Antibody Fv variants against a Pseudonocardiaceae carrier domain

The site on this carrier domain-containing protein from Pseudonocardiaceae posed a mixed chemical problem. Its largely helical surface placed methionine, valine, leucine and phenylalanine beside acidic and basic residues, so an antibody had to cover a greasy patch while accommodating charges of both signs. All structures and binding outcomes here were computed, and none came from an assay.

Target sequence: MPTPAFDSILLRHLRFAPDGQPLEPDASLRELGLDSMRSVELLFDLEDHYQVTLDEEALNAATFATPRSLYDAVLRAGGSESGALAS

Starting Fv: VH: EVQLLESGGGLVQPGGSLRLSCGASGFNFRLAEISWVRQAPQKGLEWVSGISGLLGITNYADSVKGRFTISRDNSRNTVYLQMNSLRAEDTAIYYCAKLMFDARTRYYLAGLGPWGQGTLVTVSS VL: DIVMTQSPDSLAVSLGERATINCKSSQSLFDSSYGKNALAWYQQKPGQPPKVLISWASLRLSGVPDRFSGSGSGTDFTLTINSLQAEDVAVYFCQQTVSFPWTFGQGTRLEIK

Numbering is sequential along each chain and follows no antibody scheme. Binder residues are marked HC (heavy chain) or LC (light chain), and unmarked residues belong to the target. Each variant was made from, and compared with, the parent sequence, meaning the best design up to that point.

1. Our model estimated that HC R106K with HC Y107R greatly boosted binding. In CDR-H3, the lysine kept the old arginine's contact with F44 and salt bridge to D48. HC R107 lay against E41, as the tyrosine had, and added a salt bridge to D45. Better charge pairing plausibly helped, although this variant did not separate the two changes. Both entered the parent sequence.

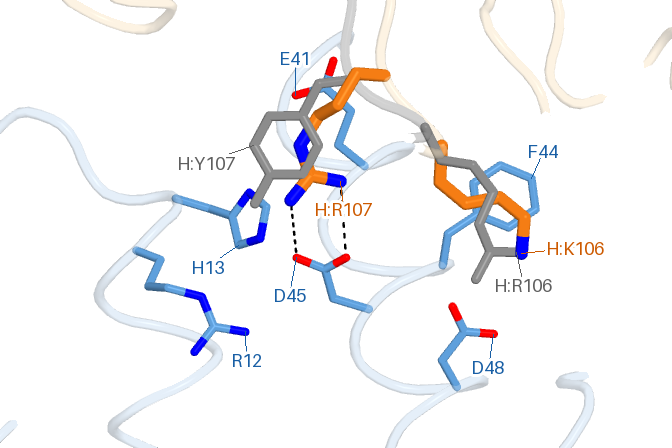
HC R106K and HC Y107R near E41, F44, D45 and D48, with old side chains gray, new ones orange and target residues blue. Each close-up shows one of several predicted models, with close polar atoms joined by dashes; the text goes by what most predictions agree on, which may be fewer bonds.

2. With HC R107V, predicted binding deteriorated relative to the parent sequence. Valine still touched E41, but a short, neutral side chain could not pair with D45. The lost salt bridge was the likely cost, and arginine stayed.

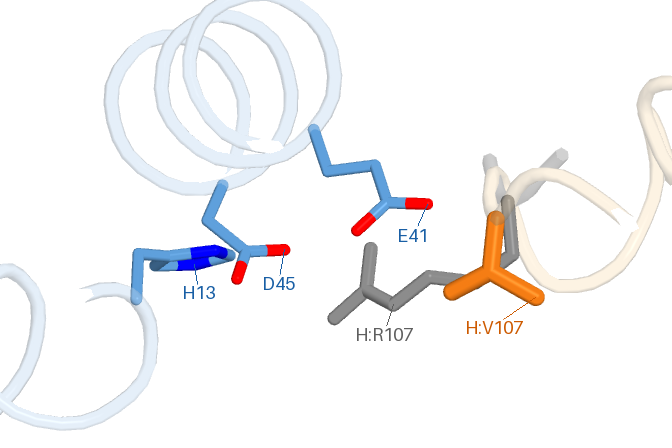
HC R107V with target H13, E41 and D45.

3. For variant LC Y34K, modelled affinity roughly matched that of the parent sequence. This CDR-L1 tyrosine had rested against R38 and E41 and hydrogen-bonded to E41. Lysine replaced those contacts with a salt bridge to E41, apparently an even trade. The change was not kept.

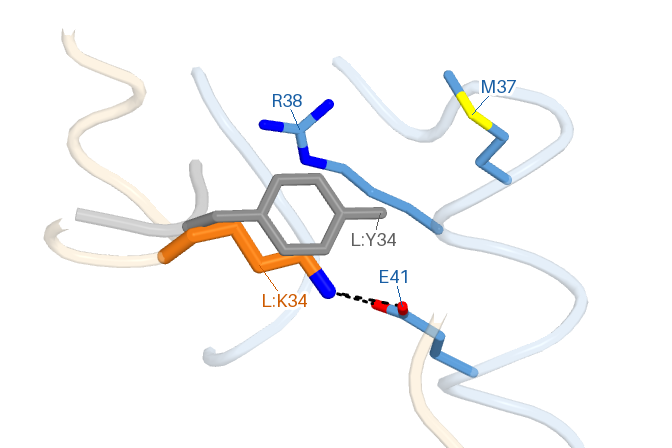
LC Y34K beside target M37, R38 and E41.

4. Computed binding after HC Y108I remained comparable. Isoleucine lost the CDR-H3 tyrosine's contact with V40 but still met M37 and E41, and the backbone hydrogen bond to E41 survived. The aromatic ring therefore seemed dispensable, though the parent sequence retained it.

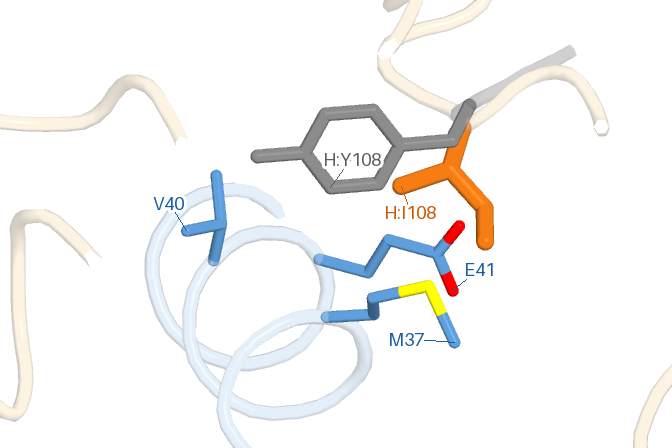
HC Y108I with target M37, V40 and E41.

5. In the HC R107H variant, predicted recognition of the target was poorer. Histidine, shorter than arginine and mostly uncharged at neutral pH, only grazed E41 and made no salt bridge to D45. Like valine, it pointed to a need for reach and positive charge, and it was dropped.

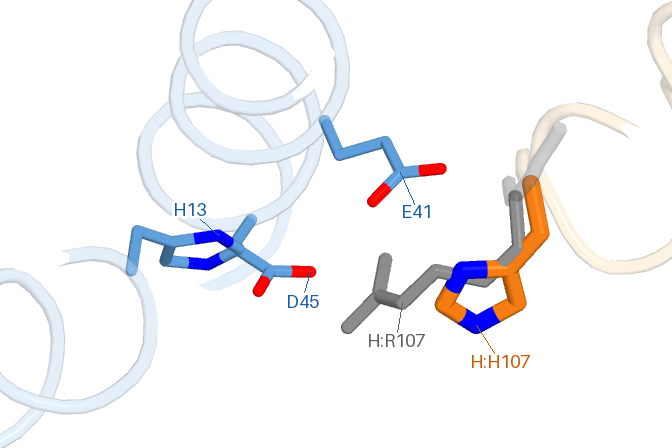
HC R107H near target H13, E41 and D45.

6. Our model estimated that HC L54R diminished binding. The CDR-H2 leucine had nestled among S39, V40, L59 and F64, whereas arginine touched L43 and formed a salt bridge with E47. The new charge pair apparently did not repay the loss of mostly hydrophobic packing. Leucine was retained.

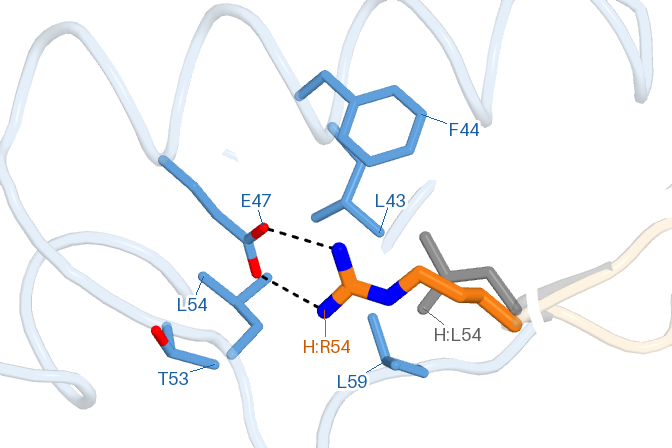
HC L54R near target L43, E47 and L59, with the old binder overlaid on the new pose.

7. With LC S33L, predicted binding improved. The CDR-L1 serine had contacted R38, while leucine reached both R15 and R38, and nearby LC D31 gained a salt bridge to R15. Arginine has a hydrocarbon stem beneath its charged tip, which may explain why a nonpolar neighbor suited this basic patch. The change joined the parent sequence.

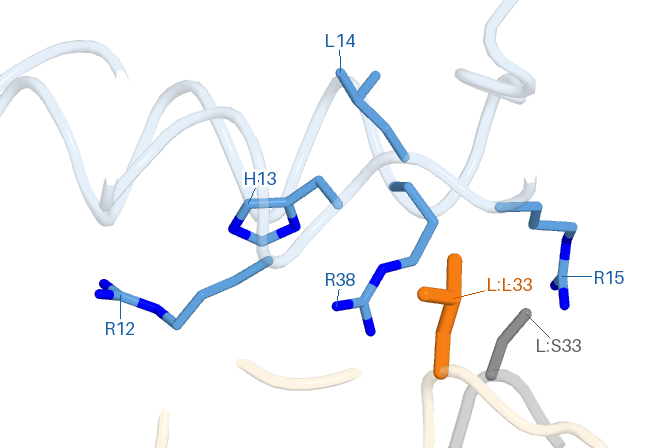
LC S33L with target H13, L14, R15 and R38.

8. For variant HC I57T, computed affinity was about level with the parent sequence. Isoleucine in CDR-H2 had leaned on S36, which the smaller threonine scarcely reached. That contact seemed to contribute little, and the change was set aside.

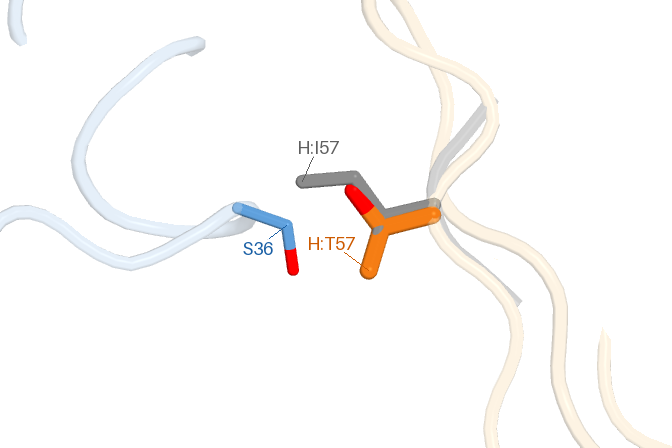
HC I57T beside target S36.

9. Modelled binding after HC E33S remained comparable. The CDR-H1 glutamate had only brushed S36, and serine made no lasting target contact, so there was probably little to lose. Glutamate stayed.

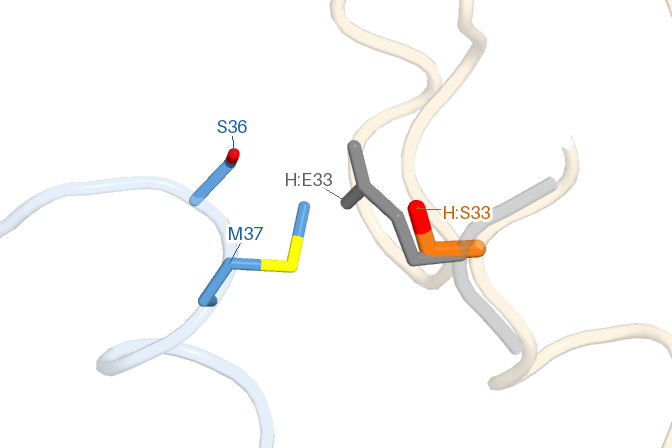
HC E33S near target S36 and M37.

10. In the HC L99A variant, predicted recognition improved over the parent sequence. Alanine gave up most of this CDR-H3 leucine's contact with M37, so local packing did not explain the gain. Elsewhere, HC L31 reached L43, HC E33 hydrogen-bonded to S36, and HC L55 gained S36 while losing N60. Removing bulk may have let neighboring loops settle against the target. The change was carried forward.

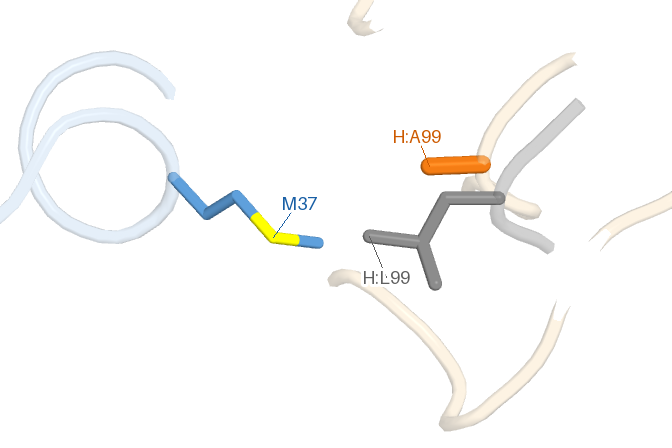
HC L99A beside target M37.

11. Our model estimated that HC S52Q left binding essentially unchanged. Glutamine in CDR-H2 pressed against S36, which serine had hardly touched. However, HC R30 lost its packing with L59, HC L54 parted from L43, and HC R107 lost a salt bridge to E41. Gains and losses may have cancelled, and serine was kept.

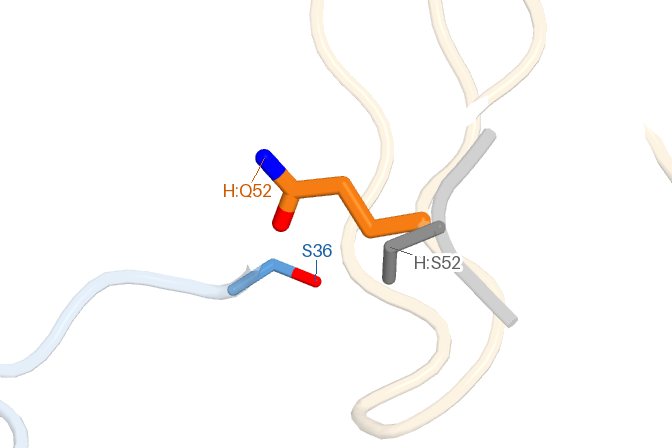
HC S52Q with target S36.

12. With LC L33D and LC V98D, predicted binding deteriorated sharply. LC D33 made a salt bridge to R38 but gave up the leucine's packing, which in the parent sequence spanned H13, L14, R15 and R38. In CDR-L3, where valine had made no stable contact, LC D98 formed a salt bridge and a backbone hydrogen bond with R15. HC R30 and HC L31 also lost contact with L59 and L43, respectively. The salt bridges perhaps could not offset lost packing and the cost of stripping water from two carboxylates. Neither change was tested alone, and neither was kept.

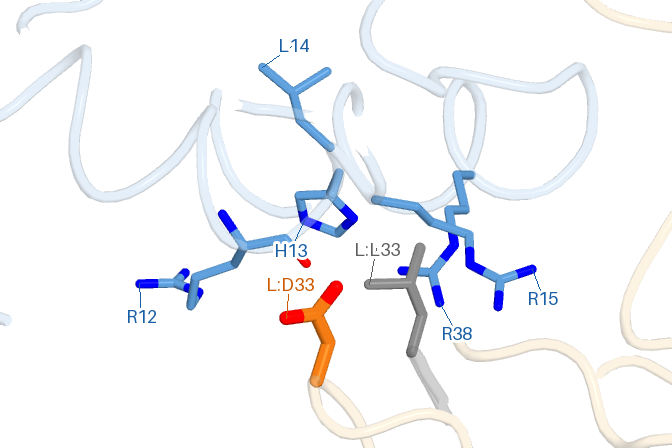
LC L33D with target H13, L14, R15 and R38.

13. For variant HC Y108N, expected affinity was similar to that of the parent sequence. Asparagine lost V40 but kept contact with M37 and E41, including the backbone hydrogen bond to E41. It also added hydrogen bonds to E41 and the M37 backbone. As with isoleucine, the preserved contacts seemed to matter more than the ring. Tyrosine remained.

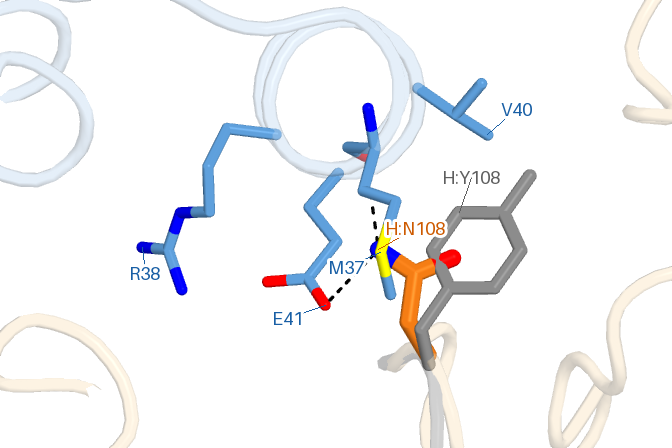
HC Y108N near target M37, R38, V40 and E41.

14. Computed binding after HC L55V and HC R107N fell steeply. In CDR-H2, valine kept F64 but exchanged the leucine's S36 and S39 contacts for N60 and A61. HC N107 still touched E41 but lacked the arginine's salt bridges to E41 and D45. That loss fitted the earlier replacements of HC R107, although the valine's share was unknown. Both changes were discarded.

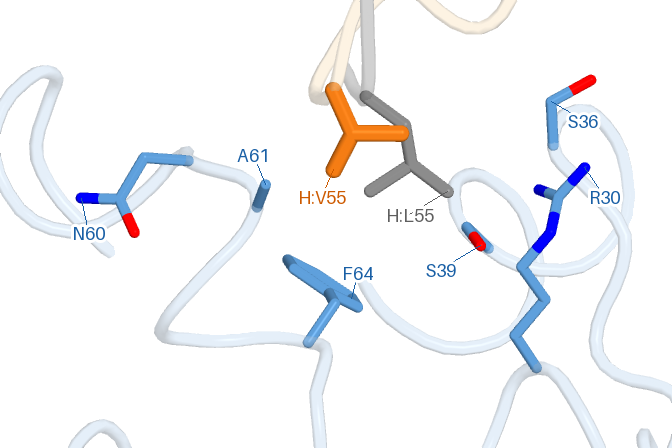
HC L55V with target S36, S39, N60, A61 and F64.

15. In the HC E33N variant, predicted recognition was about equal to that of the parent sequence. Asparagine lost the glutamate's hydrogen bond to S36 and only skimmed S36 and M37. This suggested that the bond was not the main reason HC L99A had helped. The change was not adopted.

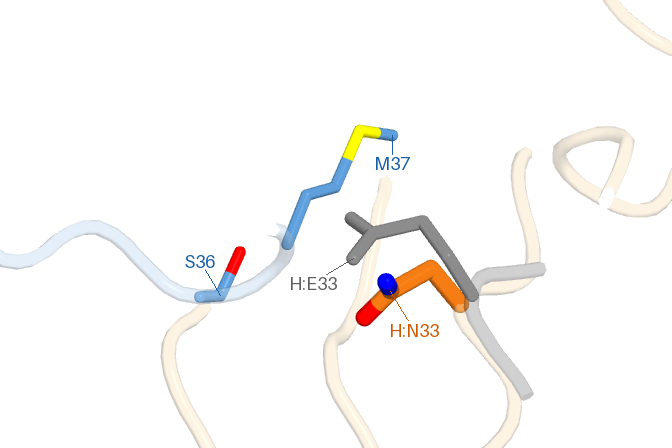
HC E33N beside target S36 and M37.

16. Our model estimated that HC L54Y with HC F101E greatly diminished binding. Tyrosine kept L59 and F64 and hydrogen-bonded to the S39 backbone, while its own backbone bonded to that of A61, but the leucine's packing with S39, V40 and L43 disappeared. In CDR-H3, phenylalanine had covered V40 and F44, whereas glutamate found no stable partner on the target. Poorer coverage of the hydrophobic patch was a likely cause, though the two effects could not be separated. Neither change was kept.

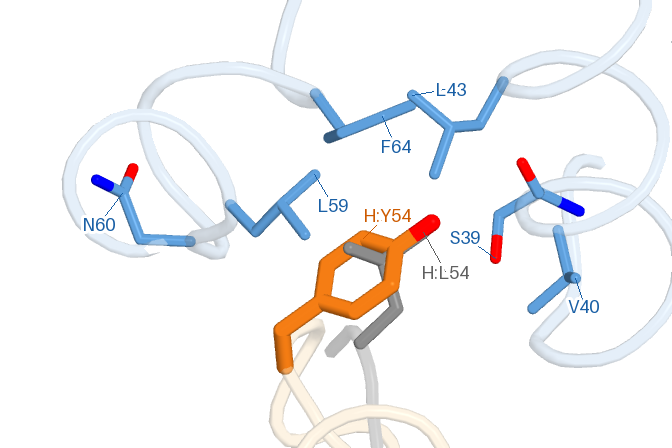
HC L54Y with target S39, V40, L43, L59 and F64.

The best design overall carried HC L99A, HC R106K, HC Y107R and LC S33L. It was predicted to bind far better than the starting Fv, and its interface was modelled with confidence.

Final Fv: VH: EVQLLESGGGLVQPGGSLRLSCGASGFNFRLAEISWVRQAPQKGLEWVSGISGLLGITNYADSVKGRFTISRDNSRNTVYLQMNSLRAEDTAIYYCAKAMFDARTKRYLAGLGPWGQGTLVTVSS VL: DIVMTQSPDSLAVSLGERATINCKSSQSLFDSLYGKNALAWYQQKPGQPPKVLISWASLRLSGVPDRFSGSGSGTDFTLTINSLQAEDVAVYFCQQTVSFPWTFGQGTRLEIK

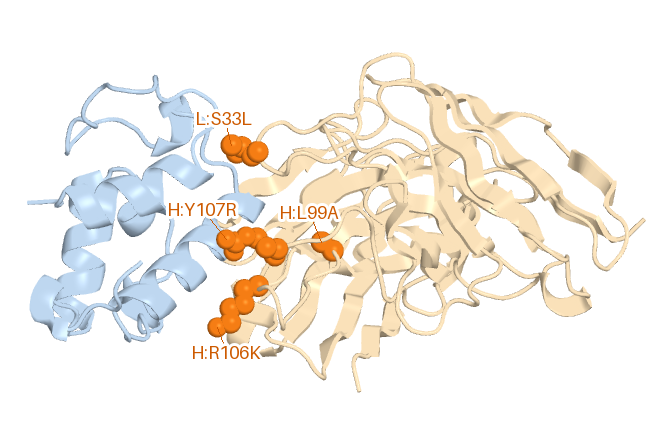
The final complex, with the target pale blue, the binder pale orange and side chains that differ from the start shown as orange spheres.

The predictions favored nonpolar side chains over the target's hydrophobic patch. HC L54 lay against V40, L43, L59 and F64, with HC L55 on F64, HC F101 on V40 and F44, and HC L31 on L43 and F44. At the acidic edge they favored a long, positive side chain, with HC R107 pairing with E41 and D45. Near R15 and R38, they preferred the nonpolar LC L33, alongside the salt bridge from LC D31. Beside M37, the small HC A99 was preferred to leucine. HC R30 on E56, HC K106 on F44 and LC W102 on M37 also formed part of the interface, though none was varied alone.

The predictions tolerated the replacements tried at HC E33, HC S52, HC I57, HC Y108 and LC Y34. They disfavored shorter, neutral replacements for HC R107, and variants that traded the packing of HC L54, HC F101 or LC L33 for charge, even where new salt bridges formed. For HC F101 and LC L33, that caution rested on paired changes.